The target is a cadherin domain of human protocadherin-16.

Target sequence: QAGSLDLQIDEEQPAGTLIGDISAGLPAGTAAPLMYFISAQEGSGVGTDLAIDEHSGVVRTARVLDREQRDRYRFTAVTPDGATVEVTVRVADINDHAPAF

Starting antibody Fv, with VH and VL each numbered sequentially: VH: EVQLVQSGAEVKKPGASVKVSCKASGYTFTKYFIHWVRQAPGQGLEWIGGILPRIGLEKYRQKFQGRVTMTADTSTSTVYMELSSLRSEDTAVYYCARLNVSYRGRYQYTYFDVWGQGTLVTVSS VL: DVQVTQSPSSLSASVGDRVTITCRSSQSNLDDKYEPYASWYLHKPGKAPQLLIYETSTRASGVPDRFSGSGSGTDFTLTISSLQPEDFATYYCMQVIYALWTFGQGTKVEIK

In silico complex, binder last:
Amino acid sequence: QAGSLDLQIDEEQPAGTLIGDISAGLPAGTAAPLMYFISAQEGSGVGTDLAIDEHSGVVRTARVLDREQRDRYRFTAVTPDGATVEVTVRVADINDHAPAF
Amino acid sequence: EVQLVQSGAEVKKPGASVKVSCKASGYTFTKYFIHWVRQAPGQGLEWIGGILPRIGLEKYRQKFQGRVTMTADTSTSTVYMELSSLRSEDTAVYYCARLNVSYRGRYQYTYFDVWGQGTLVTVSS
Amino acid sequence: DVQVTQSPSSLSASVGDRVTITCRSSQSNLDDKYEPYASWYLHKPGKAPQLLIYETSTRASGVPDRFSGSGSGTDFTLTISSLQPEDFATYYCMQVIYALWTFGQGTKVEIK
């Protein structure tokens, strides 16, 4: 079984900022997996820029992200029974922020 | 019949590396994780890590991170575990085991249902 | 780190005795999306480990009815209702906590 999940986060958010939950890419009614195994290409930035909780499937920033440096991340999450979720995290332009007054 | 057949015993000196093979038969090799578990003399079972052959995905116990690598060859239905920088305390019987998954309602459970026969690795000067 | 402790570490018993082995983890997964569970393995010298019980209480194929498992949370039990001569072995529980497959230290069962 394969699913896909598209997530988005604004650039320049602090480390630890919530991005999403991998379980959202699984079919409705799917038994909760014990864990996720994460596979990403070397050099993709996933291991350095994202923090992925293998137990819960929660994805957060691991550092401040810069859209000019990298505007997306891709990884595959795999459950113990071999099911997969292809996850894409897009980094959005901070120009969409309301000006602080 | 589901089988895991491992390579033969190895004798190594401290600082060397060892690569143990585990050949699978009787099931769809790429659908199941294969894990490695060892038992040192007089000790209990110790989980090392595992690999999913379909995508080469690896997970290791932190104690072994940096010294262990696992690979899979789908053309021969074989997984390999390589342990480097061997020490005398790495002397053990190394087992491969297939991880199976079952479900009851919304809950998922894992267990090792099929084991290889074991490979003795002896590290001595 | 998570520890899984079996009790007792060893025991001596007679054929026909009821044997109880416990398995306790130092932590549990507190997320109610998961149900804690254990599996149990029999290991004899010179042989591969053999699955006895999975899903806490389900006997693996071919395992005699005298073996049973129970428990919840961090605490699990293997019971052998009437010990037989072929049951001398070391028994291991395994729990999975925070994505780590963790074995207990083992319980050696010796027949008097």
């Amino acid at each position: 079984q394969a699913g896909s999940l598209d997530l988005q986060i604004d650039e320049e958010q602090p480390a630890g900022t919530l991005i999403g939950d991998i379980s959202a890419g699984l079919p409705a009614g799917t038994a909760a997996p014990l864990m996720y195994f994460i596979s990403a290409q070397e050099g993709s930035g996933v291991g350095t820029d994202l923090a992925i909780d293998e137990h819960s499937g929660v994805v957060r920033t691991a550092r401040v992200l810069d859209r000019e440096q990298r505007d997306r991340y891709r990884f595959t999450a795999v459950t113990p029974d071999g099911a997969t979720v292809e996850v894409t995290v897009r980094v959005a332009d901070i120009n969409d922020h309301a000006p602080a007054f | 019949e589901v089988q895991l057949v491992q390579s033969g015993a190895e004798v190594k000196k401290p600082g060397a590396s060892v690569k143990v093979s585990c050949k699978a038969s009787g099931y769809t090799f790429t659908k199941y994780f294969i894990h490695w578990v060892r038992q040192a003399p007089g000790q209990g079972l110790e989980w090392i890590g595992g690999i999913l052959p379909r995508i080469g995905l690896e997970k290791y116990r932190q104690k072994f991170q940096g010294r262990v690598t696992m690979t899979a060859d789908t053309s021969t239905s074989t997984v390999y575990m390589e342990l480097s920088s061997l020490r005398s305390e790495d002397t053990a019987v190394y087992y491969c085991a297939r991880l199976n998954v079952s479900y009851r309602g919304r809950y998922q459970y894992t267990y090792f249902d099929v084991w290889g026969q074991g490979t003795l690795v002896t590290v001595s000067s | 780190d998570v520890q899984v402790t079996q009790s007792p570490s060893s025991l001596s018993a007679s054929v026909g005795d009821r044997v109880t082995i416990t398995c306790r983890s130092s932590q549990s997964n507190l997320d109610d999306k998961y149900e804690p569970y254990a599996s149990w393995y029999l290991h004899k010298p010179g042989k591969a480990p053999q699955l006895l019980i999975y899903e806490t209480s389900t006997r693996a194929s071919g395992v005699p009815d005298r073996f049973s498992g129970s428990g919840s949370g961090t605490d699990f039990t293997l019971t052998i209702s009437s010990l037989q001569p072929e049951d001398f072995a070391t028994y291991y529980c395994m729990q999975v906590i925070y994505a780590l497959w963790t074995f207990g230290q083992g319980t050696k069962v010796e027949i008097k």

All structures here are models, and every effect on binding is predicted from them rather than measured.

Step 1 takes the starting design as the reference. After mutation of VH valine 101 to aspartate and VL tyrosine 98 to alanine, the binder shows a predicted loss in affinity. VH Val101 rests against target Pro80 and Asp81, while VL Tyr98 has no stable contact. The variant cannot be placed reliably. Repulsion between the new carboxylate and Asp81 is plausible, but the two mutations are not separated.

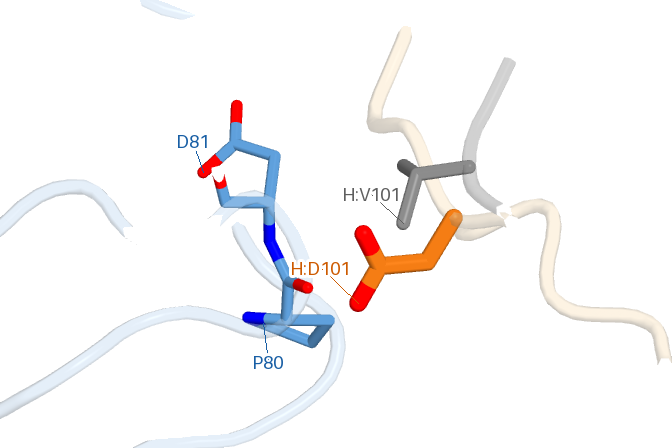
VH valine 101 to aspartate, overlaid on the reference pose, with the old side chain gray, the new one orange, and target Pro80 and Asp81 blue. Dashes in these pictures mark polar contacts in a single prediction; a bond that most other predictions lack is treated as absent in the text.

For the step 2 binder, carrying VH glutamine 108 to phenylalanine, modelled association is disfavored relative to the reference. In CDR-H3, Gln108 lies against target Pro33 and Pro80 and hydrogen-bonds to the Leu34 backbone. Phenylalanine yields no dependable binding mode, perhaps because a rigid, nonpolar ring cannot replace the amide's hydrogen bonding.

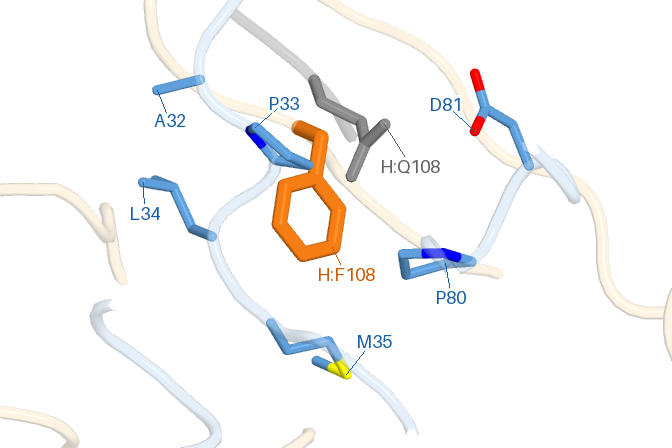
VH glutamine 108 to phenylalanine, near target Pro33, Leu34 and Pro80.

Once VL leucine 30 to proline is introduced in step 3, the predicted interaction persists essentially unaltered. Neither residue at this CDR-L1 position keeps in contact with the target, which may explain the tolerance. The starting design remains the reference.

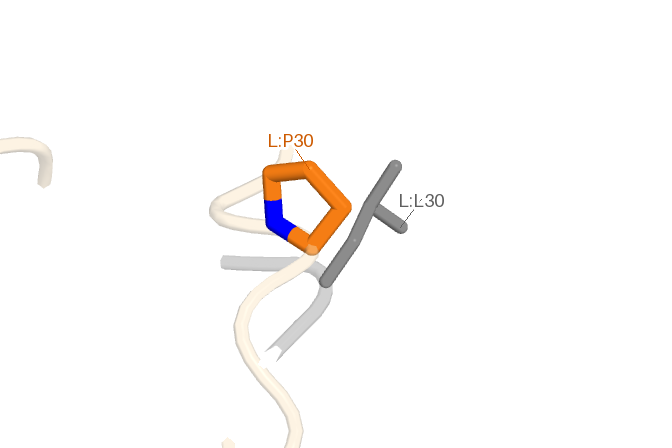
VL leucine 30 to proline, with no target residue close enough to draw.

Relative to the reference, step 4, pairing VH arginine 106 to glycine with VH threonine 110 to valine, is predicted to bind far better. VH Arg106 makes a main-chain hydrogen bond with target Ala32, whereas glycine only grazes Ala31. VH Val110 keeps threonine's contacts with target Leu34 and Pro80, and a methyl in place of a hydroxyl plausibly suits these nonpolar neighbors. VL Ala99 also gains contact with target Glu54. Neither mutation can be credited alone, and both enter the reference.

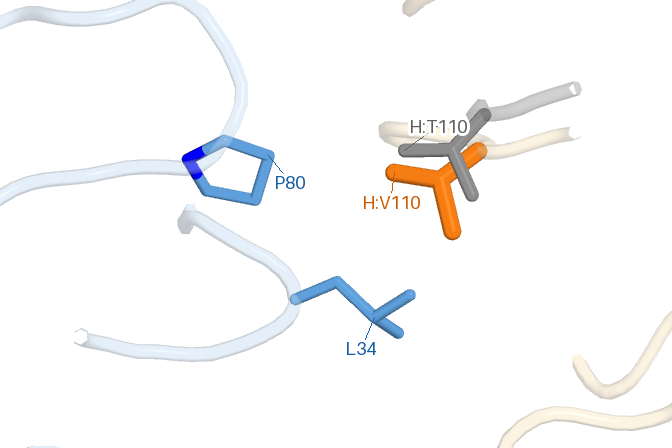
VH threonine 110 to valine, beside target Leu34 and Pro80.

Once step 5 introduces VL aspartate 31 to serine and VL tyrosine 34 to asparagine, the binder is predicted to be neither tighter nor weaker. Either residue at VL 31 merely brushes target His55. VL Asn34 keeps contact with target Leu34 but loses tyrosine's His55 contact and hydrogen bond to the Pro33 backbone. A new salt bridge from VL Lys33 to target Asp21 may compensate. The reference stays.

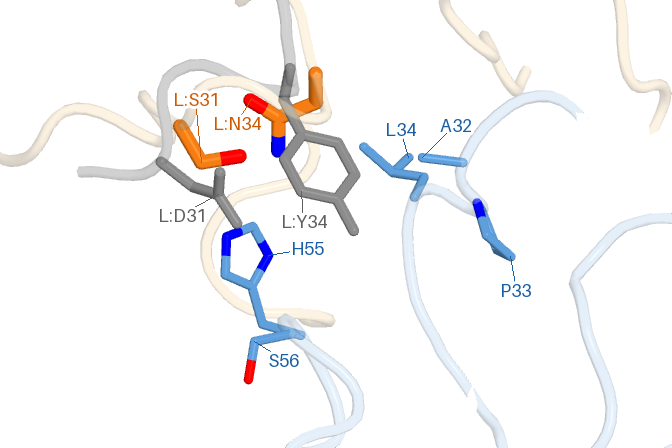
VL tyrosine 34 to asparagine and aspartate 31 to serine, near target Pro33, Leu34 and His55.

When step 6 brings VH glutamine 108 to valine and VL tyrosine 98 to alanine into the reference, computed binding is greatly weakened. VH Gln108 still meets both target prolines and the Leu34 backbone in the reference, where VL Tyr98 now touches target His55. The variant's placement is uncertain. As in step 2, losing the amide may matter, although the tyrosine's share is unknown. Both mutations are dropped.

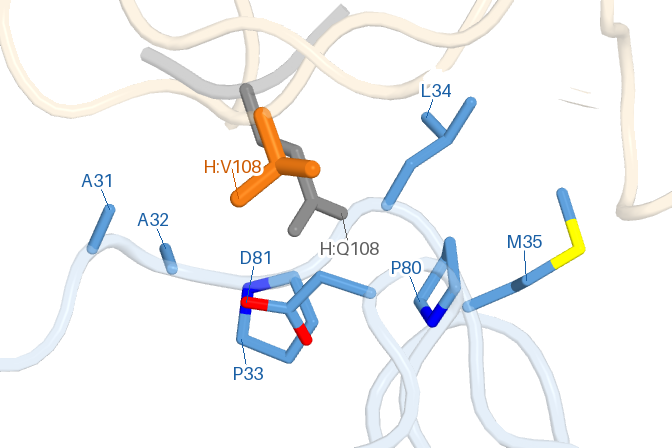
VH glutamine 108 to valine, with target Ala31 through Met35, Pro80 and Asp81.

After VL tyrosine 98 to asparagine and VL alanine 99 to glycine in step 7, the binder is expected to lose affinity. VL Asn98 still reaches target His55. VL Ala99 nestles against target Met35, Glu54 and His55, whereas glycine offers only a backbone hydrogen bond to His55. The missing methyl is a possible cause, though untested alone. The reference is unchanged.

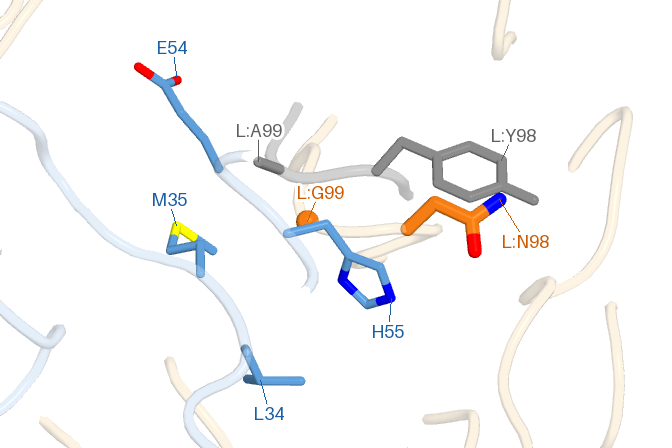
VL alanine 99 to glycine and tyrosine 98 to asparagine, near target Met35, Glu54 and His55.

For the step 8 binder, carrying VH tyrosine 103 to lysine, predicted association is on par with the reference. Lysine preserves contact with target Ala31 and replaces a hydrogen bond to Asp81 with a salt bridge. Meanwhile, VH Gln108 shifts from target Leu34 and Pro80 toward Ala31. These exchanges appear to balance, and the mutation is not kept.

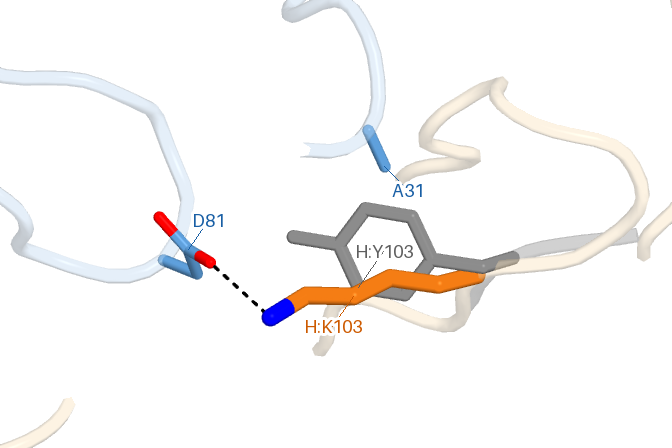
VH tyrosine 103 to lysine, beside target Ala31 and Asp81.

Once VH leucine 57 to alanine is introduced in step 9, the modelled interaction strengthens. In CDR-H2, leucine spans the target strand residues Phe37, Ser39 and Val78, while alanine touches only Val78. VH Lys59 gains contact with target Met35, and VL Val96 leaves target Leu34. A smaller side chain may let the loop settle more comfortably against the strands. This variant becomes the reference.

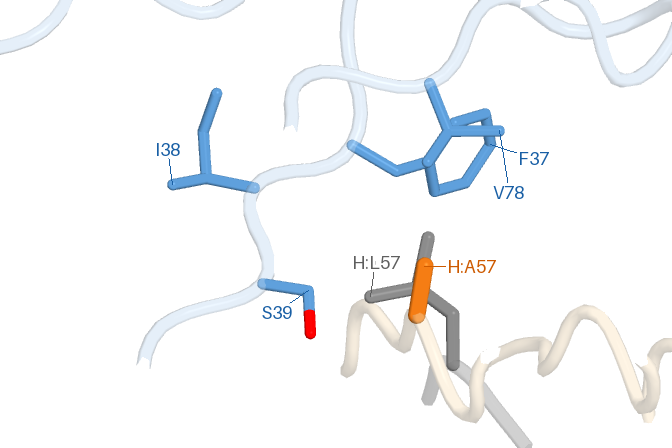
VH leucine 57 to alanine, facing target Phe37, Ile38, Ser39 and Val78.

Relative to that reference, step 10, combining VH glycine 56 to tyrosine and VH tyrosine 109 to lysine, is predicted to bind better. VH Tyr56 adds a backbone hydrogen bond to target Ser39 where glycine has no lasting contact, and VH Lys109 gives up a marginal contact with target Leu34. Elsewhere, VH His35 meets target Phe37 and VH Gly106 bonds to the target's Ala32 backbone. VH Gln108 releases target Leu34 and Pro80, and VH Lys59 releases target Met35. The gain may reflect this broader resettling, and both mutations carry forward.

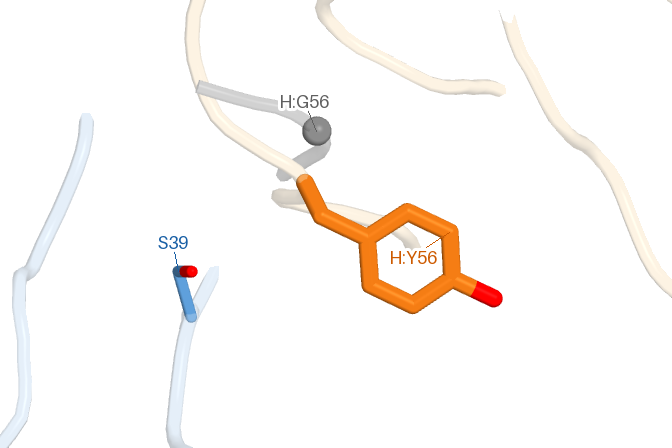
VH glycine 56 to tyrosine, beside target Ser39.

Once step 11 introduces VH alanine 57 to glutamine, the design becomes a far weaker binder in the prediction. Glutamine extends beyond target Val78 to Phe37 and Ser39 and hydrogen-bonds to the Ile38 backbone. However, VH His35 loses target Phe37 and VH Tyr56 loses its bond to target Ser39, suggesting that the added bulk displaces its neighbors.

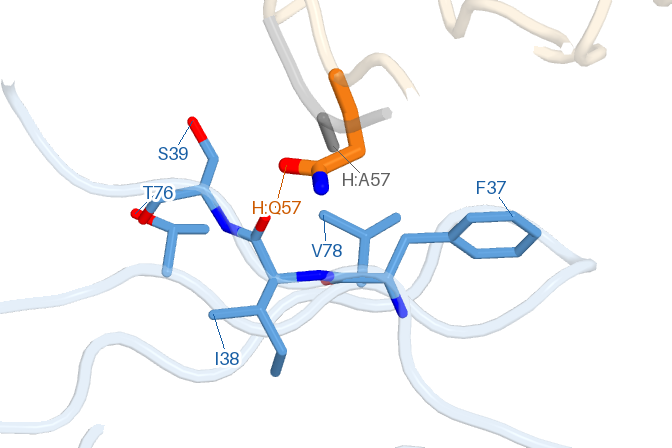
VH alanine 57 to glutamine, near target Phe37, Ile38, Ser39 and Val78.

When VH alanine 57 to methionine is introduced into the reference in step 12, predicted binding is weakened. Methionine adds target Phe37, Ile38 and Ser39 to the Val78 contact. Leucine, glutamine and methionine all touch more of the target than alanine yet fare worse, which points to size more than polarity. Alanine stays.

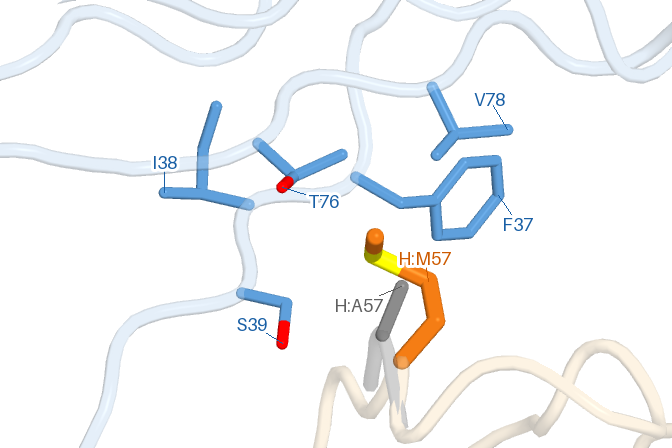
VH alanine 57 to methionine, near target Phe37, Ile38, Ser39 and Val78.

After VH lysine 59 to tyrosine and VH tyrosine 107 to tryptophan in step 13, the binder shows a computed drop in affinity. VH Tyr59 keeps target Phe37 and adds packing against Met35 and Glu54, but the Glu54 salt bridge becomes a hydrogen bond. VH Trp107 keeps target Ala32 and trades Leu34 for Pro33. Nearby packing rearranges, and VH Tyr56 loses its bond to target Ser39. The missing charge pair may contribute, but neither mutation is isolated, and neither is kept.

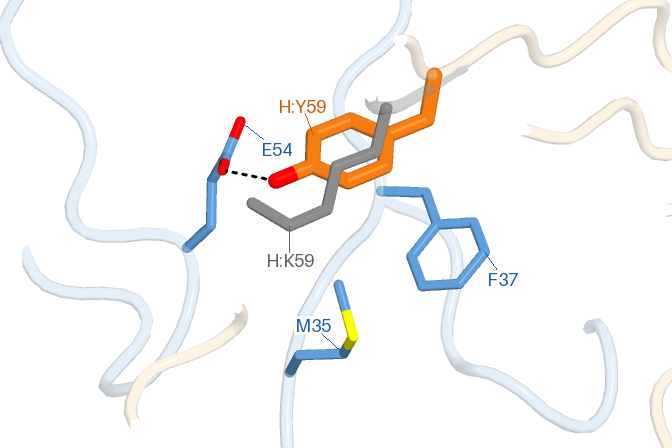
VH lysine 59 to tyrosine, with target Met35, Phe37 and Glu54.

For the step 14 binder, carrying VH glycine 106 to methionine, predicted association is less favorable than for the reference. The main-chain bond to target Ala32 survives, and VH Gln108 gains packing there, so the contacts do not explain the loss. Glycine may allow a loop shape that larger residues strain, and it is retained.

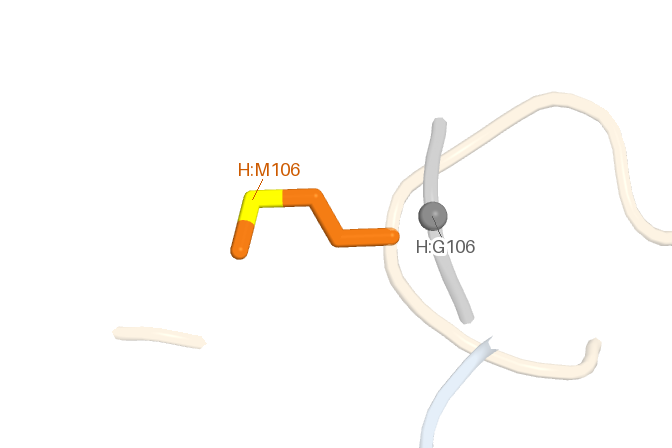
VH glycine 106 to methionine, with no target residue near enough to show.

Once step 15 introduces VH phenylalanine 33 to tyrosine and VH tyrosine 56 to leucine, the modelled interaction weakens sharply. Either ring at VH 33 lies on target Phe37, Val78 and Pro80, but VH Leu56 lacks the bond to target Ser39, and packing around target Leu34 and Met35 shifts. A hydroxyl in a nonpolar patch and the lost bond could each be costly. The reference stands.

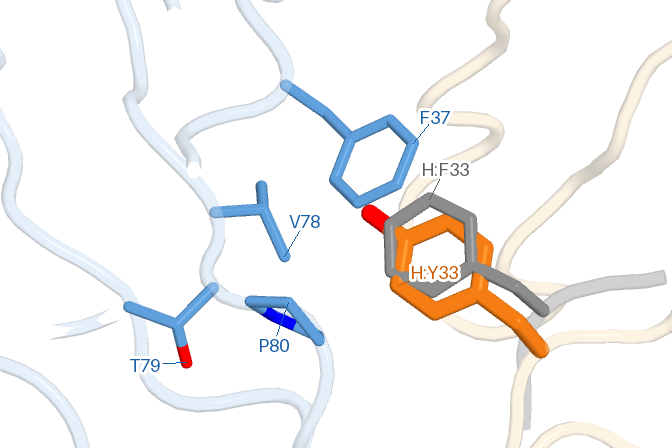
VH phenylalanine 33 to tyrosine, against target Phe37, Val78, Thr79 and Pro80.

Relative to the reference, VL tyrosine 34 to leucine in step 16 is expected to bind about the same. The tyrosine now only skims target Leu34, whereas leucine sits against it, and VH Gln108 adds packing with target Ala32. Together with step 5, this suggests a tolerant position. The mutation is not adopted.

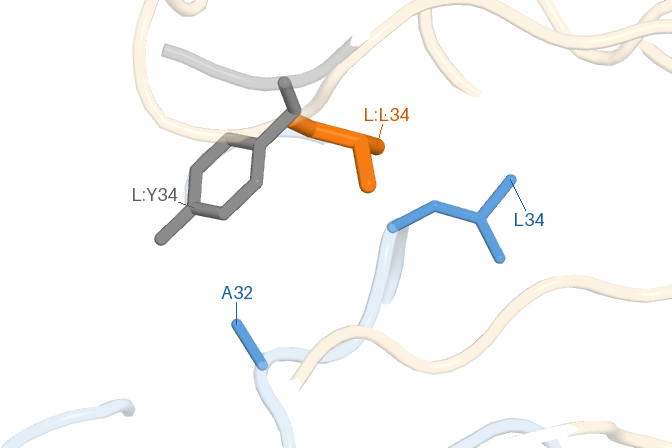
VL tyrosine 34 to leucine, near target Ala32 and Leu34.

The best design overall comes from step 10 and is predicted to bind far better than the start. Its mutations are all in VH: glycine 56 to tyrosine, leucine 57 to alanine, arginine 106 to glycine, tyrosine 109 to lysine and threonine 110 to valine.

Final sequence: VH: EVQLVQSGAEVKKPGASVKVSCKASGYTFTKYFIHWVRQAPGQGLEWIGGILPRIYAEKYRQKFQGRVTMTADTSTSTVYMELSSLRSEDTAVYYCARLNVSYRGGYQKVYFDVWGQGTLVTVSS VL: DVQVTQSPSSLSASVGDRVTITCRSSQSNLDDKYEPYASWYLHKPGKAPQLLIYETSTRASGVPDRFSGSGSGTDFTLTISSLQPEDFATYYCMQVIYALWTFGQGTKVEIK

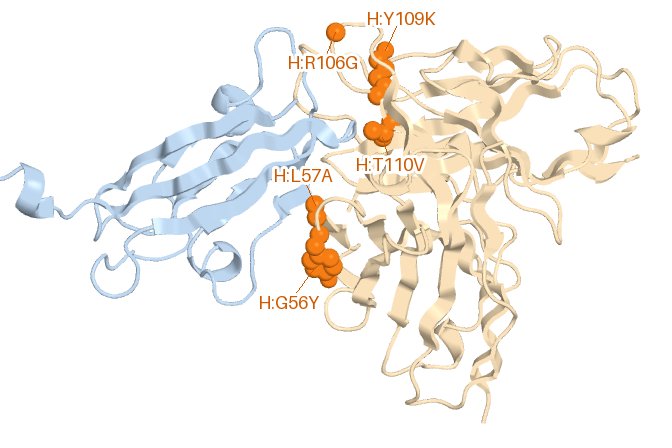
The final complex, with the target pale blue, the binder pale orange and side chains that differ from the start as orange spheres.

The predictions favor nonpolar cover for target Met35, Phe37, Val78 and Pro80, supplied by the rings of VH Phe33 and VL Trp101 and by compact VH Val101 and Val110. Around that patch they favor polar partners: VH Lys59 for target Glu54, tyrosine or lysine at VH 103 for target Asp81, and the VH Gln108 amide for Asp81 and the target's loop backbone. VH Arg54 and the VH Tyr56 backbone add hydrogen bonds to target Gly82 and Ser39, respectively, while VL Tyr98 and Ala99 cover target His55.

Alanine is preferred at VH 57 and glycine at VH 106, and bulk at either is disfavored even when it adds contacts. The predictions also argue against a nonpolar residue at VH 108 and, on the weaker evidence of paired mutations, against an acid at VH 101, a hydroxyl on the VH 33 ring, loss of charge at VH 59 and trimming VL 98 and 99.